The starting design is a 63-residue minibinder, modelled with its β-sheet against the target, D,D-heptose 1,7-bisphosphate phosphatase. All structures and outcomes here are computed rather than measured, so binding is only a model's prediction.

Target sequence: MANRAIFLDRDGTMAIDVPYCSRPEDFELFPNTASAIKLLNEHDYKVIVITNQSGVARGYFTEDTLGRIHQKMLGKLAEEGARIDGIYYCPHHPNDNCECRKPKPKMVMQAVSEHDIDLKQSFMVGDKPLDIQLGKNVGCRTVLIPANTGETKVEPGSPDYTASDLLQAALWIINQK

Starting design: MDERRVDVDGRTFTVYAVGENVYLVNVTDPDGSRPRLIVIYKDGPLSDEEAAAYIRKALAKAR

Predicted structure:
Amino acid sequence: MANRAIFLDRDGTMAIDVPYCSRPEDFELFPNTASAIKLLNEHDYKVIVITNQSGVARGYFTEDTLGRIHQKMLGKLAEEGARIDGIYYCPHHPNDNCECRKPKPKMVMQAVSEHDIDLKQSFMVGDKPLDIQLGKNVGCRTVLIPANTGETKVEPGSPDYTASDLLQAALWIINQK
Amino acid sequence: MDERRVDVDGRTFTVYAVGENVYLVNVTDPDGSRPRLIVIYKDGPLSDEEAAAYIRKALAKAR
């Protein structure tokens, strides 16, 4: 039996966007992130983080430091009873022409294989156009959480929904059929 | 920081205790090709044998 999933971008979607966040103490979830994820957990969605982390290839922080940021993230979520099912990240430089950097589909397709996911029952949630493009590339529905409303480019394949924050995205998702 | 090393099929993994019932493991392939973390939820203490079983299952599903 295939699972439903919510694919979440980390920076600007789950957490305040700190460019090249290189210290766990600077990482901060938005106030409603844990509530949103808990709601998705309660409605039988797998919750999977998909994130580009070029700071590793750029030398701004190590894989170990990135791991410690993810430990803080999971610890804060666990305090509120929210659960994450997996974290997929691309540590490469944009110029590396790797297979995994969003909007290329590899990280999502790996999660599909490892978590037995039905993409037609799944959603991609992010704060940037590349997240929407990734959702369309892999064939799931898309939710945009605009981080900067001053950019109003509406491209072919606009998101299926636009939400003010992750909790509003989760509320919309759980009412979809 | 509560961490330990667990051997699975000739590879050593570091298991980080993140909360009372939550553990994090980096299961990136040896060649670096699939960077990813798995999360283990377990009521009560996680033994080395249990951690190895979770890791082995995750690696098998990646194939």
């Amino acid at each position: 039996m295939a699972n439903r999933a919510i694919f979440l971008d980390r920076d600007g979607t789950m957490a305040i966007d700190v460019p090249y966040c290189s210290r766990p103490e600077d990482f901060e979830l938005f106030p409603n992130t844990a509530s949103a994820i808990k709601l998705l957990n309660e409605h039988d969605y797998k919750v999977i983080v998909i994130t580009n982390q070029s700071g590793v290839a750029r030398g701004y922080f190590t894989e170990d430091t990135l791991g410690r940021i993810h430990q803080k993230m999971l610890g804060k979520l666990a305090e509120e009873g929210a659960r994450i099912d997996g974290i997929y990240y691309c540590p490469h430089h944009p110029n590396d022409n790797c297979e995994c950097r969003k909007p290329k589909p590899k990280m999502v397709m790996q999660a599909v294989s490892e978590h037995d996911i039905d993409l037609k029952q799944s959603f991609m949630v992010g704060d940037k156009p590349l997240d929407i493009q990734l959702g369309k590339n892999v064939g799931c529905r898309t939710v945009l959480i605009p981080a900067n409303t001053g950019e109003t480019k509406v491209e072919p394949g606009s998101p299926d929904y636009t939400a003010s924050d992750l909790l509003q995205a989760a509320l919309w998702i759980i009412n979809q059929k | 920081m509560d961490e330990r090393r667990v051997d699975v099929d000739g590879r050593t993994f570091t298991v980080y205790a993140v909360g009372e019932n939550v553990y994090l493991v980096n299961v990136t392939d040896p060649d670096g090709s699939r960077p990813r973390l798995i999360v283990i939820y377990k009521d009560g203490p996680l033994s080395d044998e249990e951690a190895a079983a979770y890791i082995r299952k995750a690696l098998a599903k990646a194939r």

The binder's Pro35 and Leu37 form backbone hydrogen bonds with the target's Tyr89 and Ile87, joining the two proteins strand to strand. The binder's Tyr16, Val18, Leu24 and Val39 cover a target helix bearing His70, Gln71 and Leu74. At either end of the binder's fourth strand, Arg36 forms a salt bridge with the target's Glu114, and Tyr41 rests on the target's Arg83 and Ile84, hydrogen-bonding to the latter's backbone.

Each step changes the binder and is compared with the template, the best design so far.

## Step 1: Position 24

What does Leu24 to Gln, in the third strand, do?

Prediction: The design ranks about the same, and the template stays. Glutamine gives up leucine's contact with the target's His70 but keeps Gln71 and Leu74 and adds hydrogen bonding to the helix backbone. The binder's Asn26 and Pro35 lose their bonds to the target's Tyr89, so gains and losses may cancel.

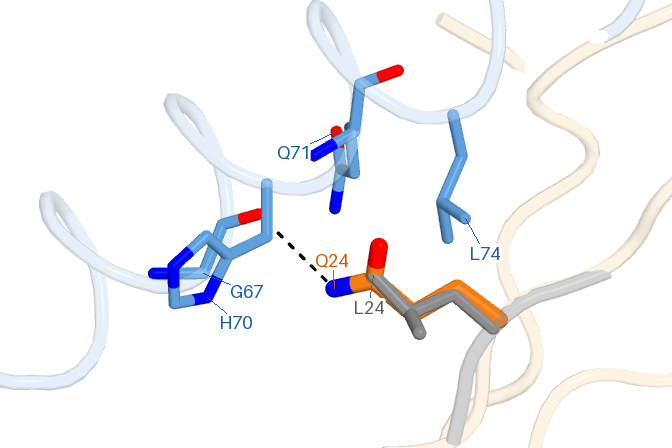
Leu24 to Gln beside the target's Gly67, His70, Gln71 and Leu74, with the old side chain gray, the new one orange and target residues blue. Throughout, dashed lines are the polar contacts of just the one model drawn; some don't hold up in repeat predictions, and the text doesn't count them.

## Step 2: Position 41

How does Tyr41 to Thr, in the fourth strand, fare?

Prediction: It ranks far lower and is dropped. The model finds no reliable placement for this binder. Threonine is probably too short to replace tyrosine against the target's Arg83 and Ile84.

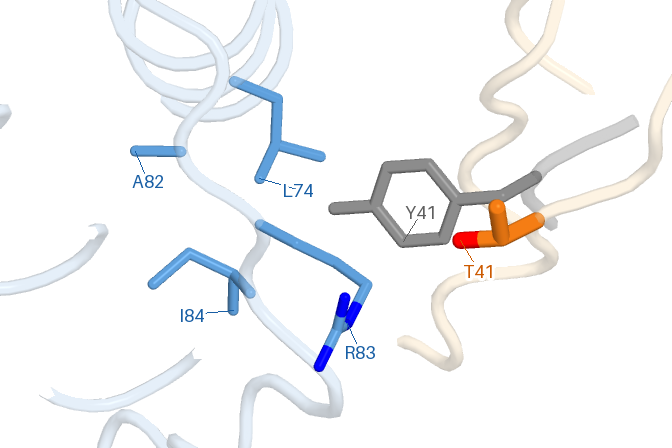
Tyr41 to Thr near the target's Arg83 and Ile84.

## Step 3: Positions 36 and 62

What follows from Arg36 to Gln, in the fourth strand, with Ala62 to Met, near the C-terminus?

Prediction: The pair is expected to impair binding greatly and is rejected. Both original residues touch the target's Glu114, and the variant's position is too uncertain to read contacts. Losing arginine's salt bridge is a plausible cause, but the changes cannot be separated.

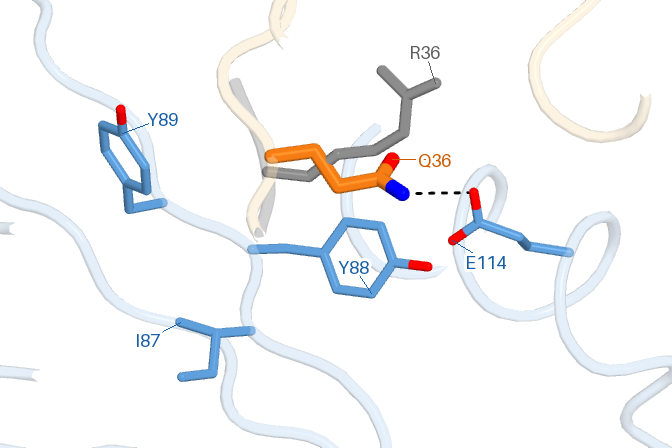
Arg36 to Gln near the target's Tyr88 and Glu114.

## Step 4: Position 41

What is the effect of Tyr41 to Arg?

Prediction: The design falls far below the template, with no dependable docked arrangement, so tyrosine stays. Length alone seems insufficient: arginine lacks the aromatic ring and would bring positive charge near the target's Arg83.

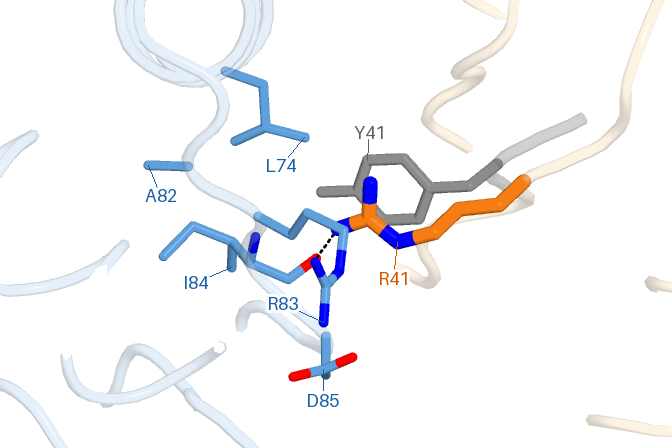
Tyr41 to Arg near the target's Arg83, Ile84 and Asp85.

## Step 5: Position 28

Does Thr28 to Ser, in a loop, matter?

Prediction: It ranks lower and is not kept. Threonine only grazes the target's Tyr89, while serine grazes Tyr89 and Glu63. These faint contacts do not explain the decline.

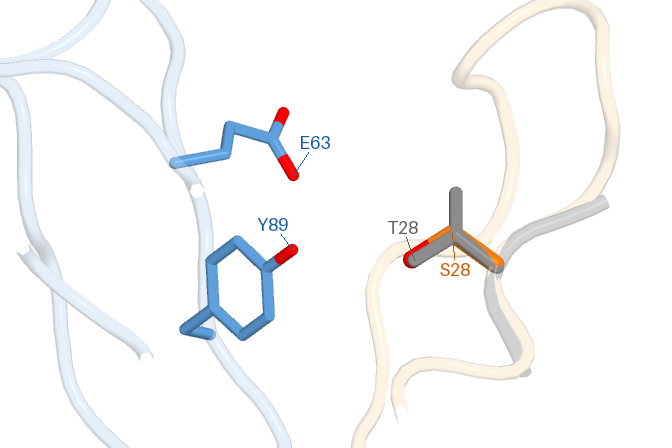
Thr28 to Ser near the target's Glu63 and Tyr89.

## Step 6: Position 39

Where does Val39 to Pro, in the fourth strand, rank?

Prediction: Far higher, and it becomes the template. Valine touches only the target's Leu74, whereas proline also meets Ile84 and Asp85. The binder's Val22 now settles against the target's Leu74 and Ala78. Proline often disrupts strands, but here its compact ring may allow a closer fit where the strand pairing ends.

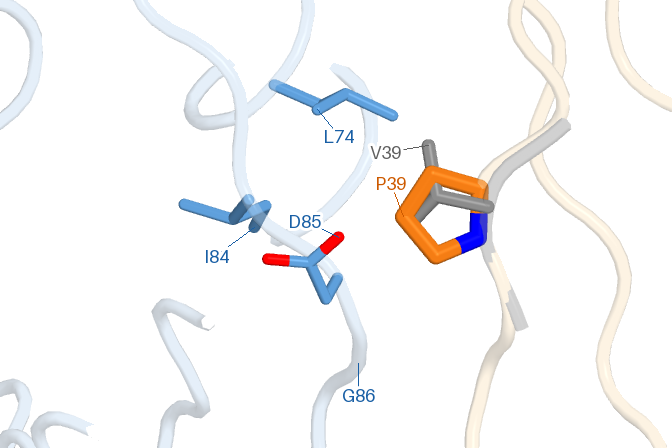
Val39 to Pro beside the target's Leu74, Ile84 and Asp85.

## Step 7: Position 16

What happens with Tyr16 to Phe, in the second strand?

Prediction: The ranking is essentially unchanged, and tyrosine stays. Either ring lies against the target's Gln71, suggesting that the hydroxyl adds little in this template.

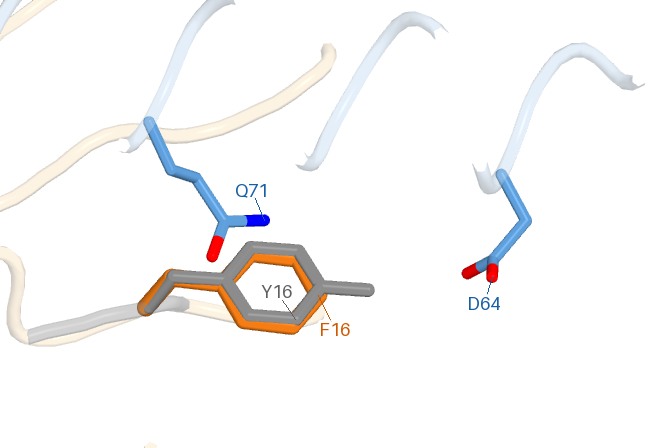
Tyr16 to Phe near the target's Asp64 and Gln71.

## Step 8: Positions 18 and 35

How does Val18 to Gly, in the second strand, combine with Pro35 to Gln, in a loop?

Prediction: Together they rank much lower and are discarded. Glycine gains a backbone bond to the target's Gly75 but loses valine's packing against Gln71 and Leu74. Glutamine keeps proline's contacts and adds a bond to the target's Tyr89, while the binder's Asn26 loses its own. Uncovering the helix may be the main cost, though neither change is tested alone.

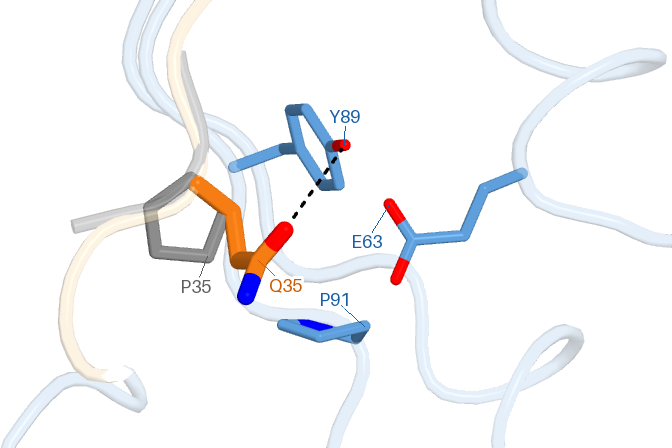
Pro35 to Gln beside the target's Tyr89 and Pro91.

## Step 9: Position 62

What does Ala62 to Pro bring?

Prediction: It is predicted to impair binding, so alanine remains. Proline adds the target's Ser113 to alanine's contact with Glu114, but the binder's Lys61 leaves Glu114 and its Leu24 leaves the target's Gln71. A stiffer tail may shift how the binder sits.

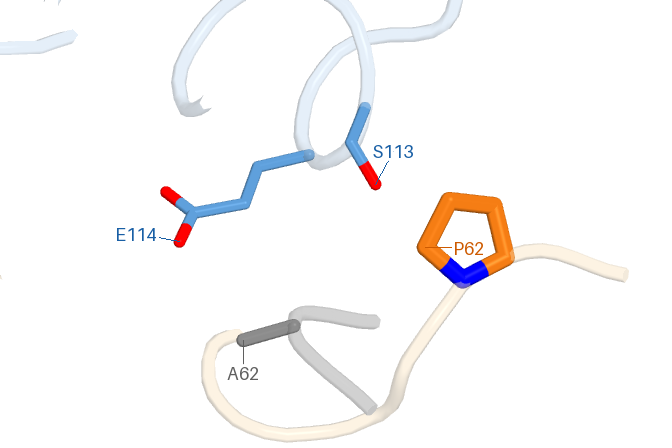
Ala62 to Pro near the target's Ser113 and Glu114, with the old binder overlaid on the new pose.

## Step 10: Positions 24 and 39

How do Leu24 to Ile and Pro39 to Tyr fare together?

Prediction: They rank far lower and are rejected. Both original residues touch the target's Leu74, and the model cannot place the variant with any certainty. A bulky tyrosine may not fit proline's space, although isoleucine's different branching could also contribute.

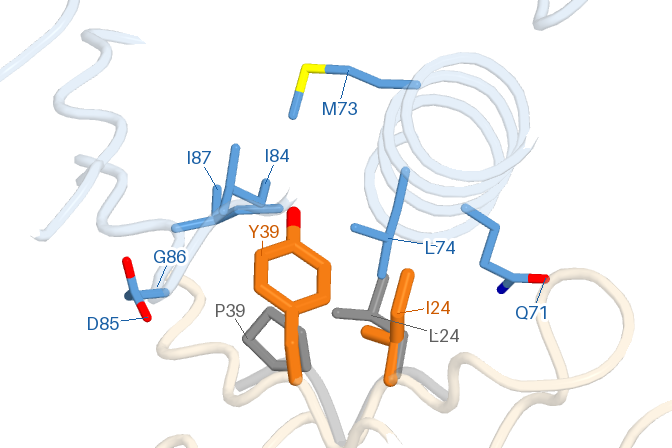
Pro39 to Tyr and Leu24 to Ile, overlaid on the template's pose near the target's Gln71, Leu74 and Ile84.

## Step 11: Position 28

What does Thr28 to Ser do with Pro39 in place?

Prediction: Again it ranks lower, and threonine stays. Both residues merely brush the target's Tyr89, while the binder's Val22 and Leu24 lose contacts with the target's Ala78 and Gln71, respectively. The effect may be indirect, with threonine's branched side chain steadying the loop.

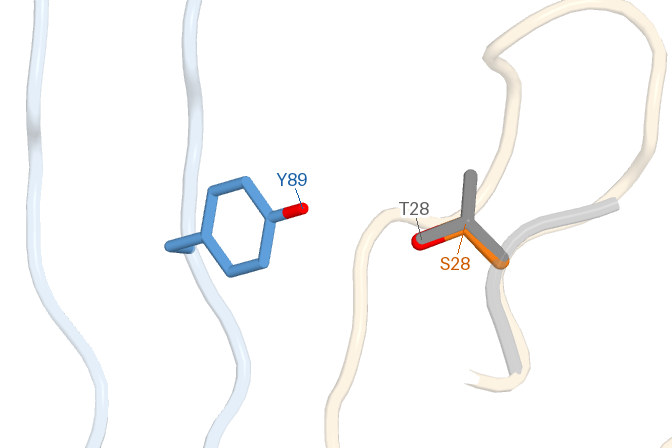
Thr28 to Ser near the target's Tyr89.

## Step 12: Position 38

What comes of Ile38 to Leu, in the fourth strand?

Prediction: The design is about level with the template and is not adopted. Neither side chain consistently touches the target, which probably explains the tolerance, although the binder's Pro39 picks up the target's Gly86.

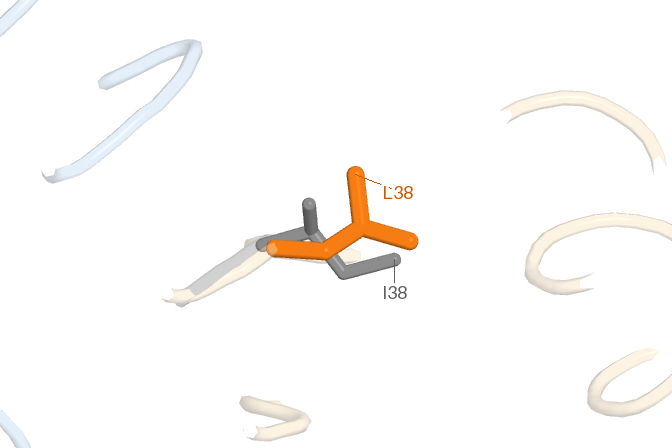
Ile38 to Leu, with no target residue near enough to be shown.

## Step 13: Position 22

How does Val22 to Leu, in the third strand, compare?

Prediction: A large loss of binding is predicted, so valine stays. Leucine keeps the target's Leu74 but loses Ala78, and the binder's Pro39 parts from the target's Ile84. The binder's Glu3 gains a salt bridge with the target's Arg68 but also nears the like-charged Asp64. The longer side chain may disturb the close fit around Leu74.

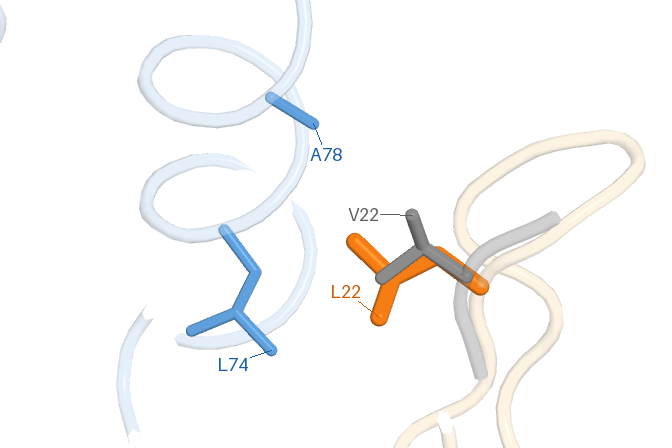
Val22 to Leu near the target's Leu74 and Ala78.

## Step 14: Positions 17 and 37

What results from Ala17 to Val, in the second strand, with Leu37 to Met, in the fourth?

Prediction: The pair ranks higher and becomes the template. Methionine keeps the backbone bond to the target's Ile87 and the contacts with His70 and Tyr89, trading packing on Ile87 for Leu66 and Gly67. Its flexible, nonpolar chain seems suited to this gap between helix and strand.

Unlike alanine, Val17 engages the target, bonding through its backbone to Gln71, as the binder's Asp2 now does. The binder's Tyr16 bonds to the target's Asp64 backbone, while its Val22 comes off the helix. Either change, or both, could account for the gain.

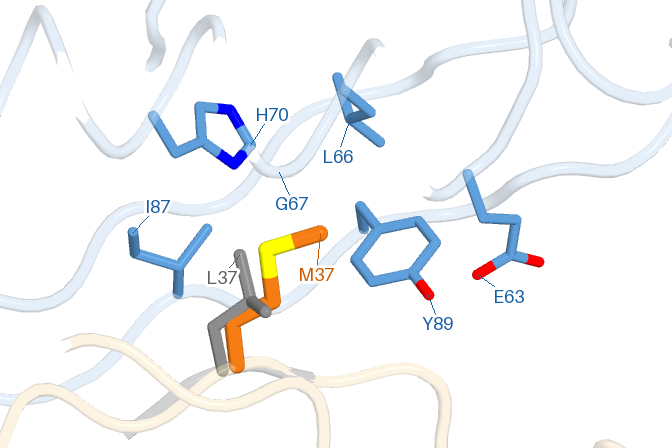
Leu37 to Met among the target's Leu66, Gly67, His70, Ile87 and Tyr89.

## Step 15: Positions 36 and 41

What is the outcome of Arg36 to Phe with Tyr41 to His?

Prediction: The design ranks far lower and is set aside. Histidine preserves tyrosine's contacts with the target's Arg83 and Ile84. Phenylalanine still lies against the target's Tyr88 and Glu114 but cannot form a salt bridge, and the binder's Arg34 also loses the bridge it makes to Glu114 in this template. Lost charge pairing is the likelier cause, though histidine may contribute.

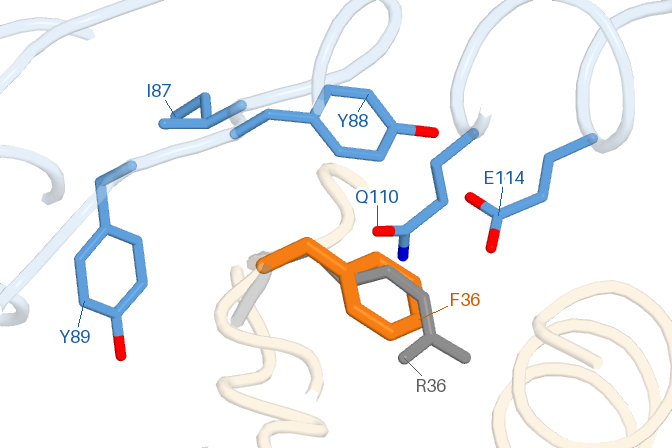
Arg36 to Phe beside the target's Tyr88 and Glu114.

## Step 16: Positions 16 and 37

Where do Tyr16 to Met and Met37 to Gln leave the design?

Prediction: Much lower in rank, so neither is kept. In this template Tyr16 hydrogen-bonds to the target's Asp64 and lies along Gly67, Arg68 and Gln71, of which methionine retains only Gly67. Gln37 bonds to the target's His70 but leaves Leu66 and Gly67. Both changes reduce coverage of the helix, so either could be responsible.

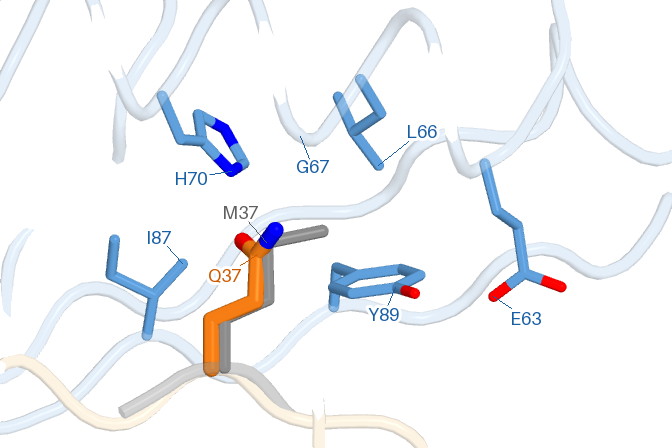
Met37 to Gln near the target's Leu66, Gly67 and His70.

## Step 17: Positions 36 and 41

What happens when Arg36 to Gly accompanies Tyr41 to Phe?

Prediction: The combination is predicted to impair binding severely, and the template holds. Glycine loses the salt bridge to the target's Glu114 and only skims Ile87, Tyr88 and Tyr89. Phenylalanine keeps the target's Arg83 but has no hydroxyl to bond with the Ile84 backbone. Each loss probably matters, in unknown proportion.

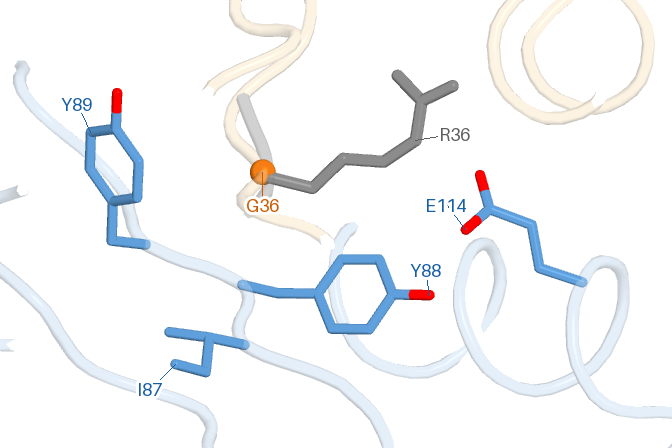
Arg36 to Gly near the target's Tyr88 and Glu114.

## Step 18: Position 34

How does Arg34 to Gln, in the loop before the fourth strand, rank?

Prediction: It ranks lower, and arginine stays. Glutamine keeps the target's Gln110 and reaches Lys106 but loses the salt bridge to Glu114. The binder's Thr28 and Pro35 also lose hydrogen bonds to the target's Tyr89, suggesting that the charge pair helps hold this region in place.

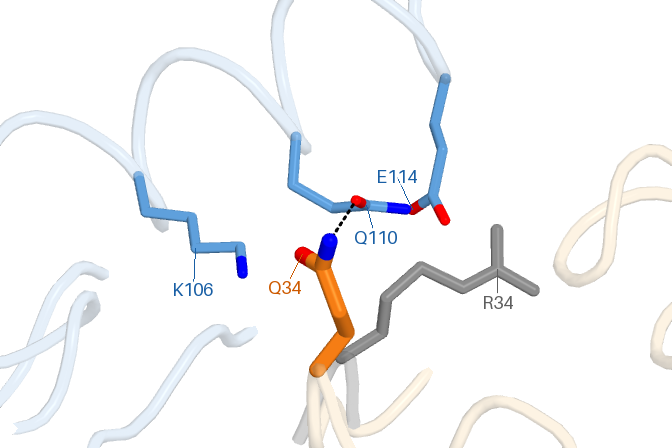
Arg34 to Gln near the target's Lys106, Gln110 and Glu114.

## Step 19: Positions 17 and 37

What do Val17 to Ala and Met37 to Gln do together?

Prediction: They rank far lower and are not carried forward. Alanine loses the backbone bond to the target's Gln71, and glutamine again gains a bond to His70 while leaving Leu66 and Gly67. Both designs with Gln37 fall sharply, suggesting that a polar amide suits this site poorly, though it is never tested alone.

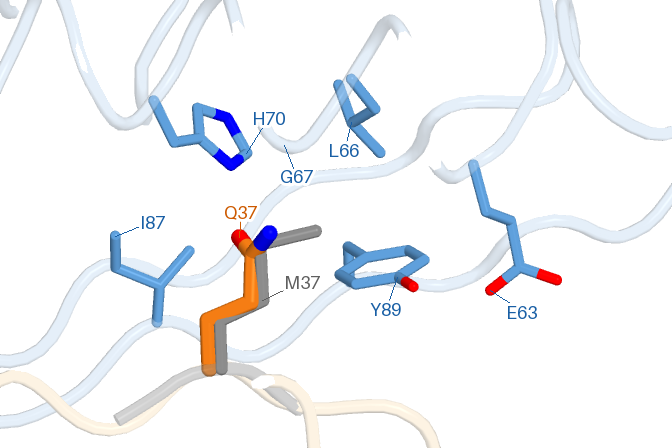
Met37 to Gln near the target's Leu66, His70 and Tyr89.

## The resulting design

The best design comes from step 14 and carries Val39 to Pro, Ala17 to Val and Leu37 to Met. It ranks far higher than the start, and its interface is modelled with confidence.

Final design: MDERRVDVDGRTFTVYVVGENVYLVNVTDPDGSRPRMIPIYKDGPLSDEEAAAYIRKALAKAR

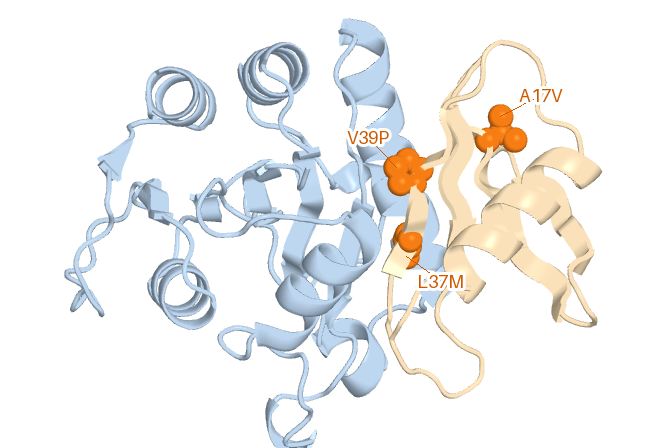
The whole final complex, with the target pale blue, the binder pale orange and the side chains that differ from the start as orange spheres.

## What this target wants

The predictions favor a binder that pairs its backbone with the target's Ile87 and Tyr89 while covering the neighboring helix. On the binder, they favor compact proline at 39, the clearest single gain, and nonpolar methionine at 37 together with valine at 17. Tyr16, Val18 and Leu24 cover the helix, although Phe16 and Gln24 are tolerated in earlier templates.

At one end of the interface, the predictions favor arginines at binder positions 34 and 36, facing the target's Glu114. At the other, they favor tyrosine at 41, with a ring to meet the target's Arg83 and a hydroxyl for the Ile84 backbone.

The changes to avoid, on these predictions, are threonine or arginine at 41, leucine at 22, serine at 28, glutamine at 34 and proline at 62. Replacing Arg36, removing the Val18 side chain, or placing glutamine at 37 or tyrosine at 39 also looks unfavorable, though that evidence comes only from paired changes.